Editing a nanobody against a bacterial DUF1653 protein

The target is a bacterial DUF1653 domain-containing protein.

Target sequence: MAQQEIKPGKKYRHFKGNEYLVLHIAKHSETMEDLVVYQALYGEGGIWVRPLSMFTEKVEINGQLISRFEECL

Starting nanobody, numbered sequentially rather than by an antibody scheme: EVQLVESGGGVVQPGGSLRLSCAASGFTVSNVLMYWYRQAAGIERELIASIAVSGFRFYADSVKGRFTISRDNSENTMYLQMNSLRAEDTGLYYCVKADENRPPDDYDNEGDHWGQGTLVTVSS

A model of the two together, with the target as the first chain:
């Protein structure tokens, strides 16, 4: 499946329901891997980093593929 | 100290209904991602529903349309309304609290506190 485009400034929802603001797409200075920098819209508002490939992948939940994150419309 | 106490399990006939309750203490249920998991004998535990801080609800396909997750902030309690029960719904049902300061994992074992579980048996 084609990966979705991740847009800084947009909100994304993890399939379990928690929401995040994507702040930036950065590059890992040693590996040149694209990284998603995102901030939790809950709790203390922590800022997290995850490889773009992992942010955009589908995961298998109980035998079905679903997107790990989807853009909030 | 965080505590989660499930109740409402029991024996019910196919097609019946049950309502599970998860009374929480040591935190506010509306401030954290909460889950229901179930585990049947010989099977890995299964994420069946979650309710996020925003109120967004996730359901596994196996229960969608039959189960409803909800919460009551005045009682600090999460609920699972289970309708149209089937034999395959038999299992131990756990209330689970996510870590409010970490992104959720995709699967199980992400919760930082688990209840003891309440048994649901669907049989004729």
């Amino acid at each position: 499946m084609a990966q979705q485009e991740i847009k800084p400034g947009k909100k994304y929802r993890h399939f379990k329901g928690n929401e995040y603001l994507v702040l930036h797409i950065a590059k890992h200075s040693e590996t040149m891997e694209d990284l998603v920098v995102y901030q939790a819209l809950y709790g203390e508002g922590g800022i997290w980093v995850r490889p773009l490939s992992m942010f955009t992948e589908k995961v298998e939940i109980n035998g079905q593929l679903i997107s790990r994150f989807e853009e909030c419309l | 100290e965080v505590q989660l106490v499930e109740s409402g399990g029991g024996v019910v006939q196919p097609g019946g209904s049950l309502r599970l309750s998860c009374a929480a203490s040591g935190f506010t249920v509306s401030n954290v991602l909460m889950y229901w998991y179930r585990q049947a004998a010989g099977i890995e535990r299964e994420l069946i529903a979650s309710i996020a801080v925003s109120g967004f609800r996730f359901y596994a396909d196996s229960v969608k349309g039959r189960f409803t997750i909800s919460r009551d902030n005045s009682e600090n309690t999460m609920y699972l309304q289970m309708n149209s029960l089937r034999a395959e719904d038999t299992g131990l049902y756990y209330c689970v609290k996510a870590d409010e300061n970490r992104p959720p994992d995709d699967y199980d074992n992400e919760g930082d506190h688990w209840g003891q579980g309440t048994l649901v048996t669907v049989s004729s």

Every structure and binding outcome here is a computed prediction, not a measurement.

Design 1. The starting binder, the first template, receives p.Ala52Asn in CDR2 with p.Pro103Val and p.Pro104Tyr in CDR3. The original residues rest against target Gly17, Trp48 and His14, respectively. Owing to these edits, the complex is predicted to weaken. The variant cannot be placed reliably, so its contacts offer no explanation.

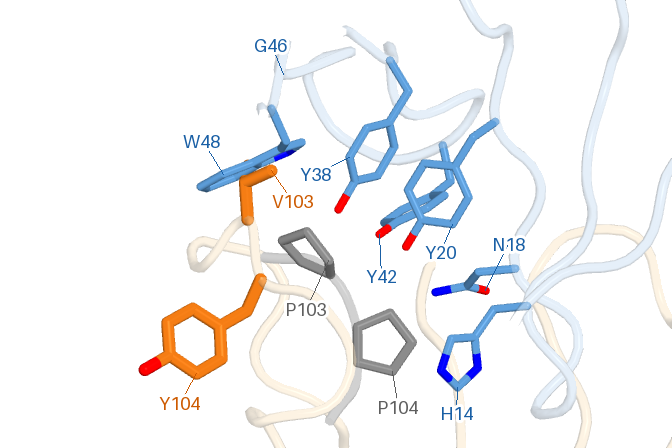
Binder p.Pro104Tyr and p.Pro103Val overlaid on the template's pose near target His14 and Trp48, with old side chains gray, new ones orange and target residues blue. In every panel, a dashed line is a polar contact in that particular model; the discussion ignores those that don't recur across predictions.

Design 2. In CDR2, p.Ser50Trp replaces a serine hydrogen-bonded to the backbone of target Lys16, and p.Phe56Gln replaces a ring lying on target Arg13 and Gly17. The variant behaves as a compromised binder in the model. Its orientation is uncertain, though tryptophan may be too bulky so near the target backbone.

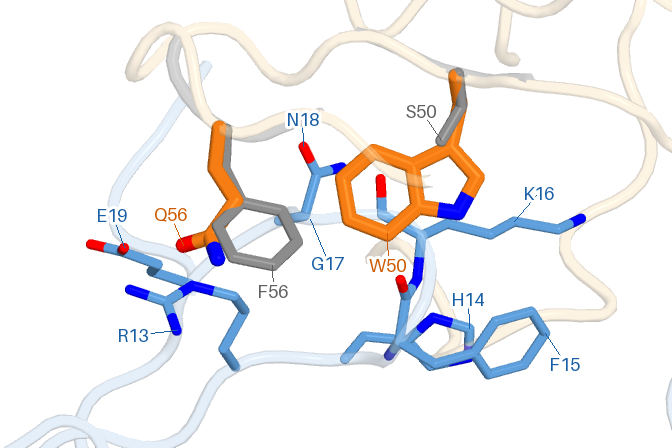
Binder p.Phe56Gln and p.Ser50Trp overlaid on the template's pose near target Arg13, Lys16 and Gly17.

Design 3. The edits are p.Tyr35Trp, p.Phe56Tyr and p.Tyr107Asn, one in each CDR. Binder Tyr35 meets target Lys16, Phe56 covers target Arg13 and Gly17, and Tyr107 grazes target Val59, Glu60 and Ile61. This combination within the binding region is predicted to disfavor binding. No dependable geometry emerges to show why.

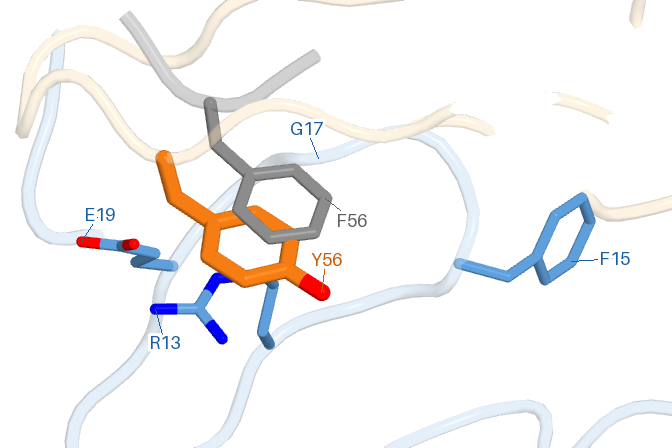
Binder p.Phe56Tyr beside target Arg13 and Gly17.

Design 4. Binder Leu33, in CDR1, leans on target Lys16 and Asn18, and Phe56 on target Arg13 and Gly17. Consider p.Leu33Tyr with p.Phe56Tyr, a pair that worsens predicted binding. The binder's placement is unresolved, so crowding by the larger ring at position 33 is only a conjecture.

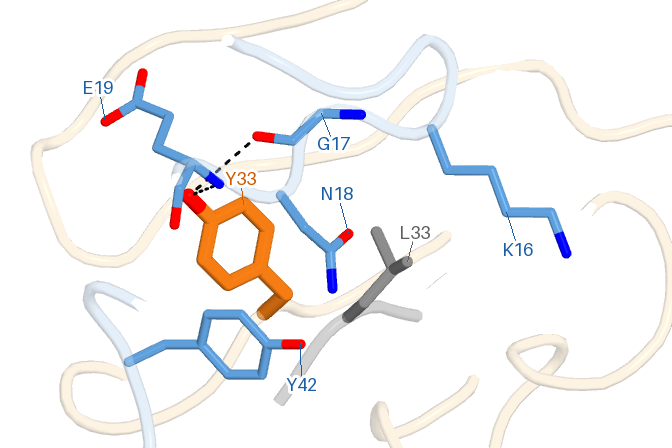
Binder p.Leu33Tyr beside target Lys16 and Asn18.

Design 5. In CDR3, p.Glu100Pro changes a residue skimming target Tyr42 and Gly43, and p.Pro104Glu one resting on target His14. Together they render the modeled binder stickier toward the target, and this design becomes the template. Binder Glu104 keeps the His14 contact and hydrogen-bonds to target Asn18 and, through its backbone, Tyr20. Unlike proline, glutamate offers a polar side chain and a backbone NH, which may suit this polar patch. Binder Pro100 remains peripheral but could help by stiffening the loop.

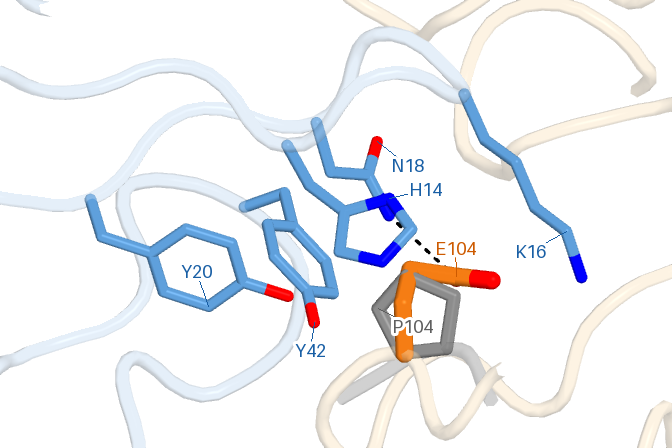
Binder p.Pro104Glu among target His14, Asn18 and Tyr20.

Design 6. The edit p.Ala52Gly removes a CDR2 methyl group seated against target Gly17 and Asn18. With this edit, the complex is expected to hold about as before, and the template stays. Glycine only brushes the target, while binder Ser54 gains a hydrogen bond to target Glu19, perhaps offsetting the lost packing.

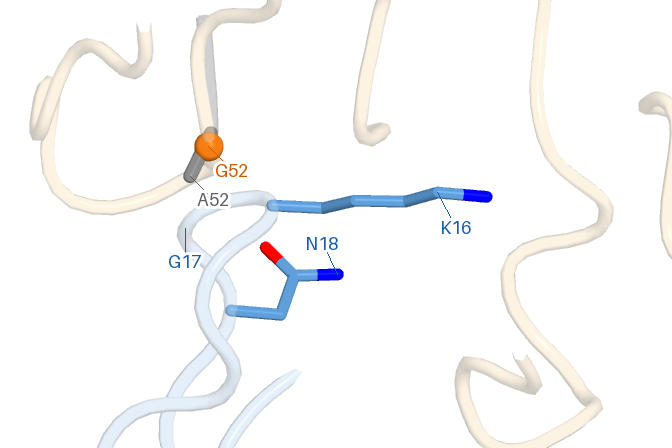
Binder p.Ala52Gly opposite target Gly17 and Asn18.

Design 7. Here p.Ala52Gly joins p.Glu104Asp and p.Gly111Asn. Binder Ala52 meets target Gly17 and Asn18, Glu104 engages target His14, Asn18 and Tyr20, and Gly111 has no lasting contact. The variant behaves as an improved binder in the model, and all three edits enter the template. Binder Asp104 adds hydrogen bonds to target Tyr20 and the Asn18 backbone, while Asn111 stays clear. Binder Ser54 now bonds to target Glu19, and binder Tyr107 to the backbone of target Glu60. Since p.Ala52Gly alone is neutral, a better fit of the shorter acid is plausible, though not isolated.

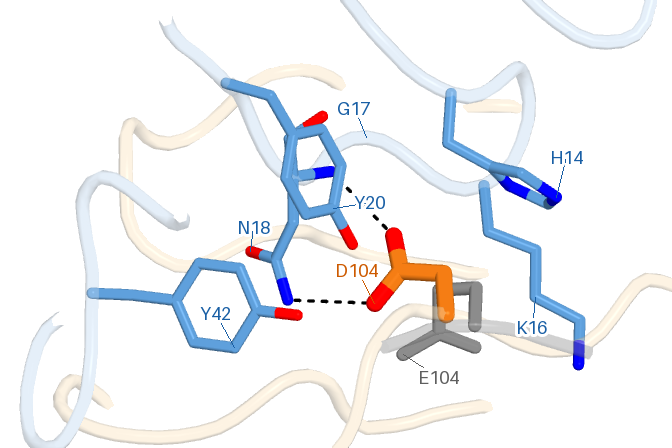
Binder p.Glu104Asp among target His14, Asn18 and Tyr20.

Design 8. The edit p.Pro100Leu replaces the proline that skims target Tyr42 and Gly43. This change within CDR3 is predicted to disfavor binding. Leucine makes the same faint contacts, which suggests that proline serves by restricting the shape of the loop.

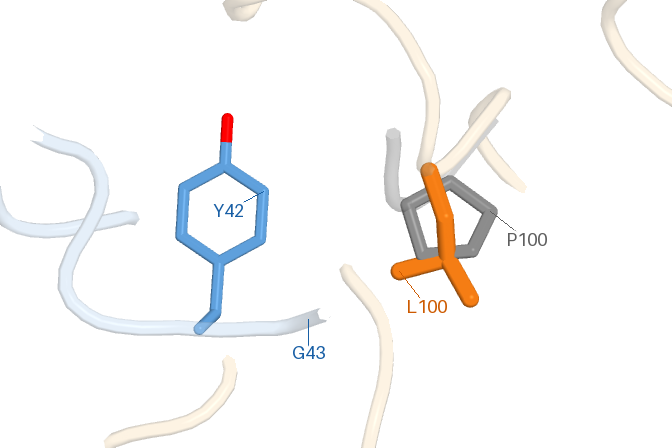
Binder p.Pro100Leu near target Tyr42 and Gly43.

Design 9. In CDR2, binder Ile51 grazes target Lys16, and Phe56 covers target Arg13 and Gly17. Consider p.Ile51Leu with p.Phe56Tyr, which leaves predicted binding about the same and is not carried forward. Both conservative replacements keep the old contacts. This tolerance suggests that the edits accompanying p.Phe56Tyr account for the losses in designs 3 and 4.

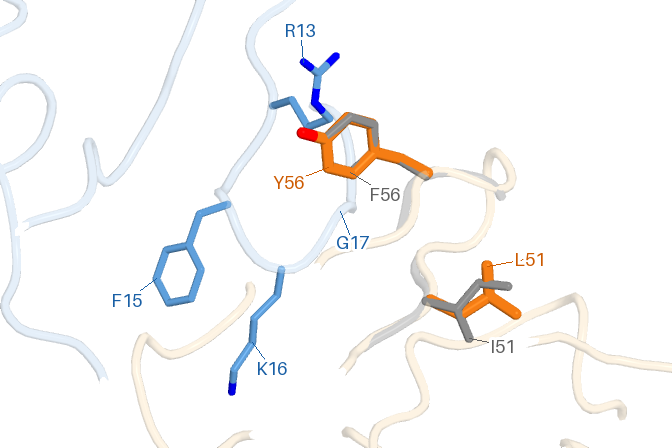
Binder p.Phe56Tyr and p.Ile51Leu near target Arg13, Lys16 and Gly17.

Design 10. The edit p.Phe58Arg puts a charge where a CDR2 ring lies against target Phe15 and Ile66. Owing to this edit, the modeled complex weakens. Arginine still touches target Phe15, bonds to its backbone and forms a salt bridge with Glu70, but leaves Ile66. Binder Asp106 also loses its hydrogen bond to target His14. The new polar contacts apparently cannot repay the loss of hydrophobic cover.

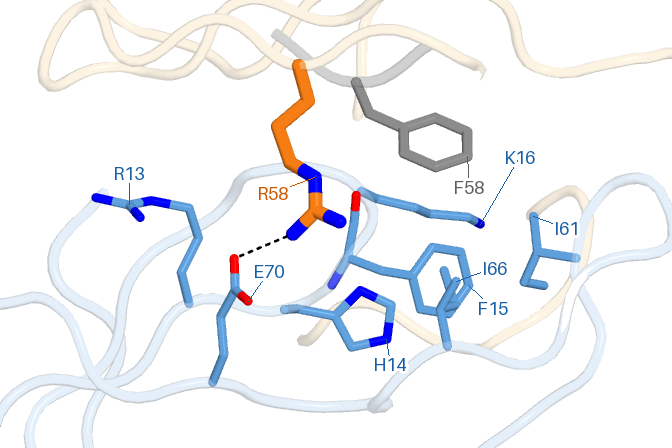
Binder p.Phe58Arg among target Phe15, Ile66 and Glu70.

Design 11. The edits are p.Leu33Arg, p.Tyr107Glu and p.Asp108Arg. All three original residues touch target Lys16, Asp108 only lightly, and Tyr107 also engages target Glu60 and Ile61. The variant behaves as a severely compromised binder in the model. Binder Arg33 sits close to target Lys16, where like charges probably repel, and Arg108 makes no stable contact. Binder Glu107 pairs with target Arg68, but its neighbor Asp106 loses its hydrogen bond to target His14 and its packing against Val59 and Arg68.

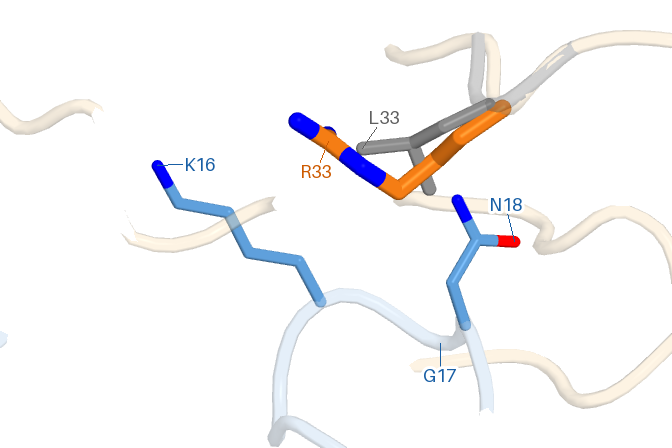
Binder p.Leu33Arg beside target Lys16 and Asn18.

Design 12. This design combines p.Ser54Lys, p.Phe56Asn and p.Pro100Trp. The serine bonds to target Glu19, the phenylalanine covers target Arg13 and Gly17, and the proline skims target Tyr42 and Gly43. The edits render the modeled binder far less sticky. Binder Lys54 and Asn56 both engage target Glu19, but the lysine also approaches the positive target Lys11. Binder Trp100 settles on target Gly43. Repulsion, the missing ring at 56 and a looser loop may each contribute.

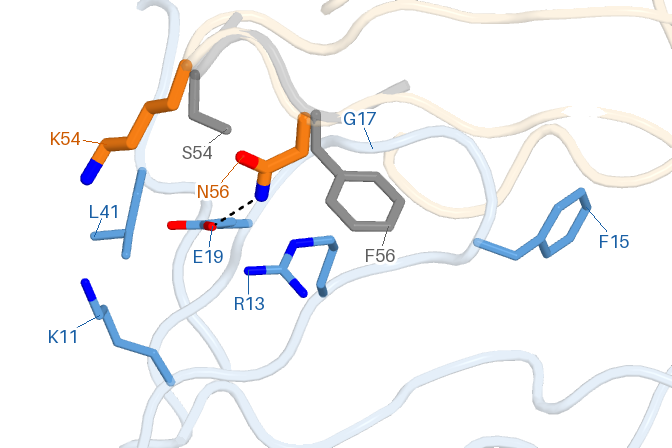
Binder p.Phe56Asn and p.Ser54Lys near target Lys11, Arg13 and Glu19.

Design 13. The edit p.Leu33Ala shortens a side chain resting on target Lys16, while p.Arg102Leu alters a CDR3 residue whose backbone bonds to target Tyr42. Owing to the pair, the complex is predicted to weaken greatly. That backbone bond survives, but binder Ala33 no longer reaches Lys16, and binder Tyr107 releases target Glu60. Lost packing is a plausible cause, although removing the arginine could also matter.

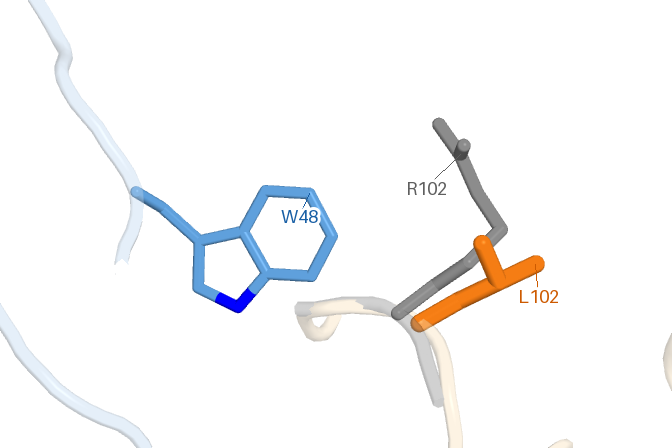
Binder p.Arg102Leu near target Trp48.

Design 14. The edits are p.Gly52Gln, p.Ser54Tyr and p.Pro103Trp. The glycine brushes target Lys16 through Asn18, the serine bonds to target Glu19, and the proline lies on target Trp48. The variant is predicted to be a much poorer binder. No trustworthy arrangement is found; all three side chains grow, so crowding is possible.

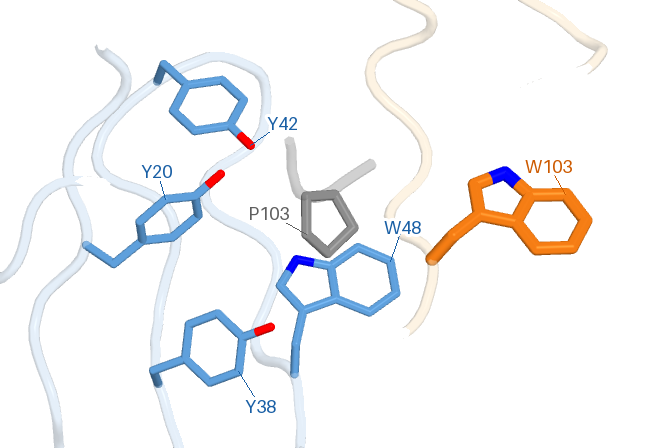
Binder p.Pro103Trp overlaid on the template's pose near target Tyr42 and Trp48.

Design 15. The edits p.Ser50Phe, p.Gly52Pro and p.Val53Thr fall along target Lys16 through Asn18. The serine bonds to the Lys16 backbone, the glycine makes light contact, and the valine touches target Tyr42 while its backbone bonds to Asn18. These changes within CDR2 strongly disfavor predicted binding. Binder Phe50 and Pro52 lie against the target, but both hydrogen bonds vanish and binder Phe58 leaves target Phe15. Added bulk may push the loop out of alignment.

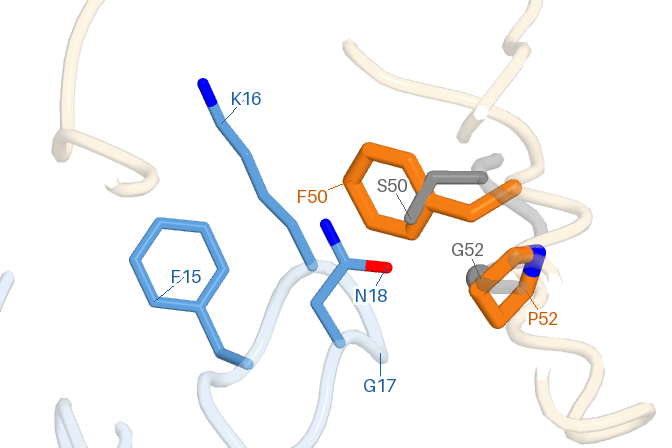
Binder p.Gly52Pro and p.Ser50Phe along target Lys16, Gly17 and Asn18.

Design 16. Binder Val53 engages target Asn18 and Tyr42, and Ser54 bonds to target Glu19. Consider p.Val53Ile with p.Ser54Thr, which is expected to worsen binding. Isoleucine keeps the Tyr42 contact, but both positions lose their hydrogen bonds, and binder Asp104 loses its bond to the Asn18 backbone. Even a little extra bulk seems to disturb this close fit.

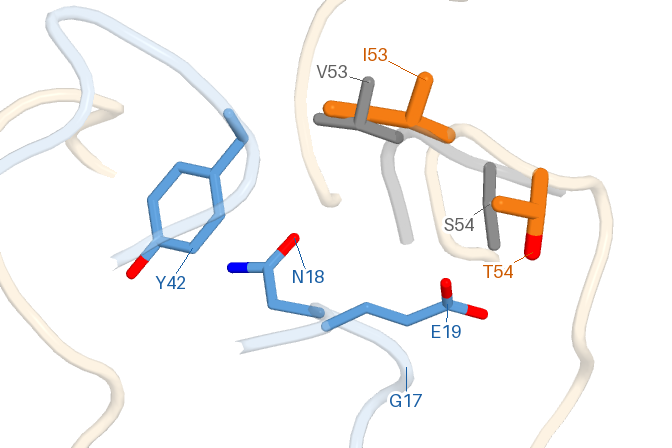
Binder p.Val53Ile and p.Ser54Thr near target Asn18, Glu19 and Tyr42.

Design 17. The edit p.Asp108Pro replaces a CDR3 acid that only grazes target Lys16. It renders the modeled binder stickier and joins the template. Proline has no persistent target contact. Binder framework residue Leu47 gains contact with target Ile61, while binder Asp104 and Tyr107 give up hydrogen bonds to target Tyr20 and Lys16, respectively. The contacts do not readily explain the gain; proline may hold the loop nearer its bound shape.

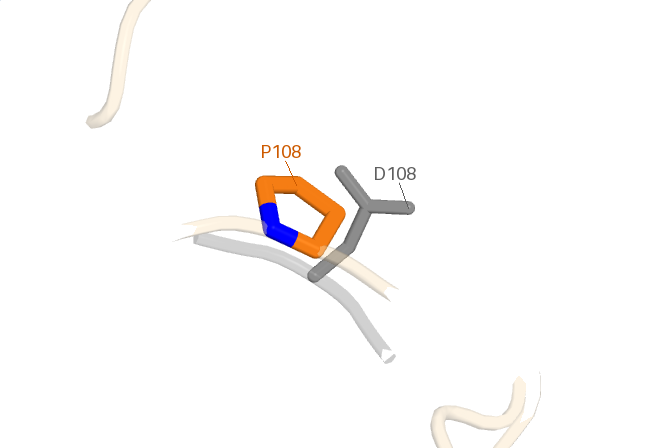
Binder p.Asp108Pro, with no target residue close enough to draw.

Design 18. The edits are p.Gly52Ser, p.Arg102Trp and p.Asp106Val. The glycine brushes target Lys16 through Asn18, and the arginine's backbone bonds to target Tyr42. The aspartate bonds to target His14, pairs with Arg68 and touches Phe15 and Val59. Owing to these edits, the computed complex weakens sharply. Binder Ser52 bonds to the target Gly17 backbone and Trp102 reaches target Trp48, but Val106 abandons target His14 and Arg68. Losing that charged anchor is the likeliest cause, though it is not tested alone.

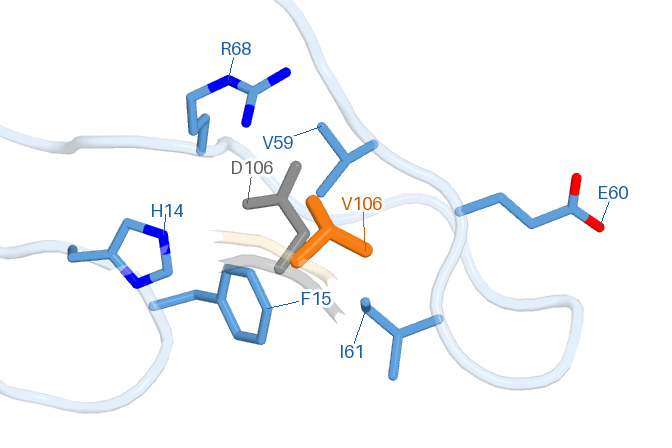
Binder p.Asp106Val among target His14, Val59 and Arg68.

Design 19. This design combines p.Ser50Asp, p.Phe56Tyr and p.Pro103Trp. The serine bonds to the target Lys16 backbone, the phenylalanine covers target Arg13 and Gly17, and the proline meets target Trp48. The variant behaves as a far weaker binder in the model. No reliable structure results, but since Tyr56 is tolerated in design 9, suspicion falls on the other two edits.

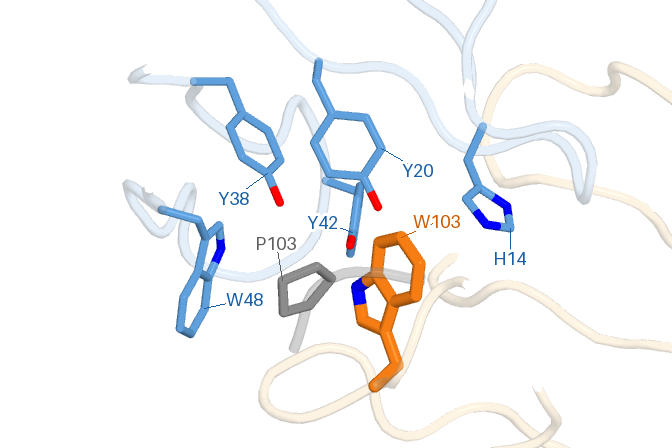
Binder p.Pro103Trp overlaid on the template's pose near target Tyr20 and Trp48.

The best design overall is design 17, which differs from the start by p.Ala52Gly, p.Glu100Pro, p.Pro104Asp, p.Asp108Pro and p.Gly111Asn. It is predicted to bind far better than the starting nanobody, through a confidently modeled interface.

Final sequence: EVQLVESGGGVVQPGGSLRLSCAASGFTVSNVLMYWYRQAAGIERELIASIGVSGFRFYADSVKGRFTISRDNSENTMYLQMNSLRAEDTGLYYCVKADPNRPDDDYPNENDHWGQGTLVTVSS

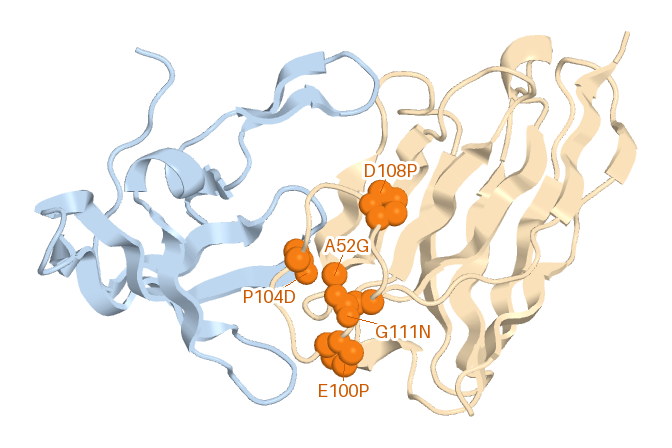
The whole final complex, with the target pale blue, the binder pale orange and side chains that differ from the start as orange spheres.

The predictions favor a binder whose CDR3 presents short acids: Asp104 to target His14 and Asn18, and Asp106 to target His14 and Arg68. They favor prolines at binder positions 100 and 108, probably for loop shape, and retain Pro103 against target Trp48. In CDR2 they favor compact residues along target Lys16 through Glu19, namely Ser50, glycine or alanine at 52, Val53 and Ser54. Nonpolar surfaces complete the fit, with binder Leu33 and Leu47 on target Lys16, phenylalanine or tyrosine at 56 over target Arg13 and Gly17, and binder Phe58 on target Phe15 and Ile66.

The predictions disfavor arginine at binder position 58 and leucine at 100. On the less certain evidence of combined edits, they also disfavor positive charge at 33 or 54 near the target's lysines, extra bulk at 50, 52 to 54 or 103, trimming Leu33, and removing the acid at 106.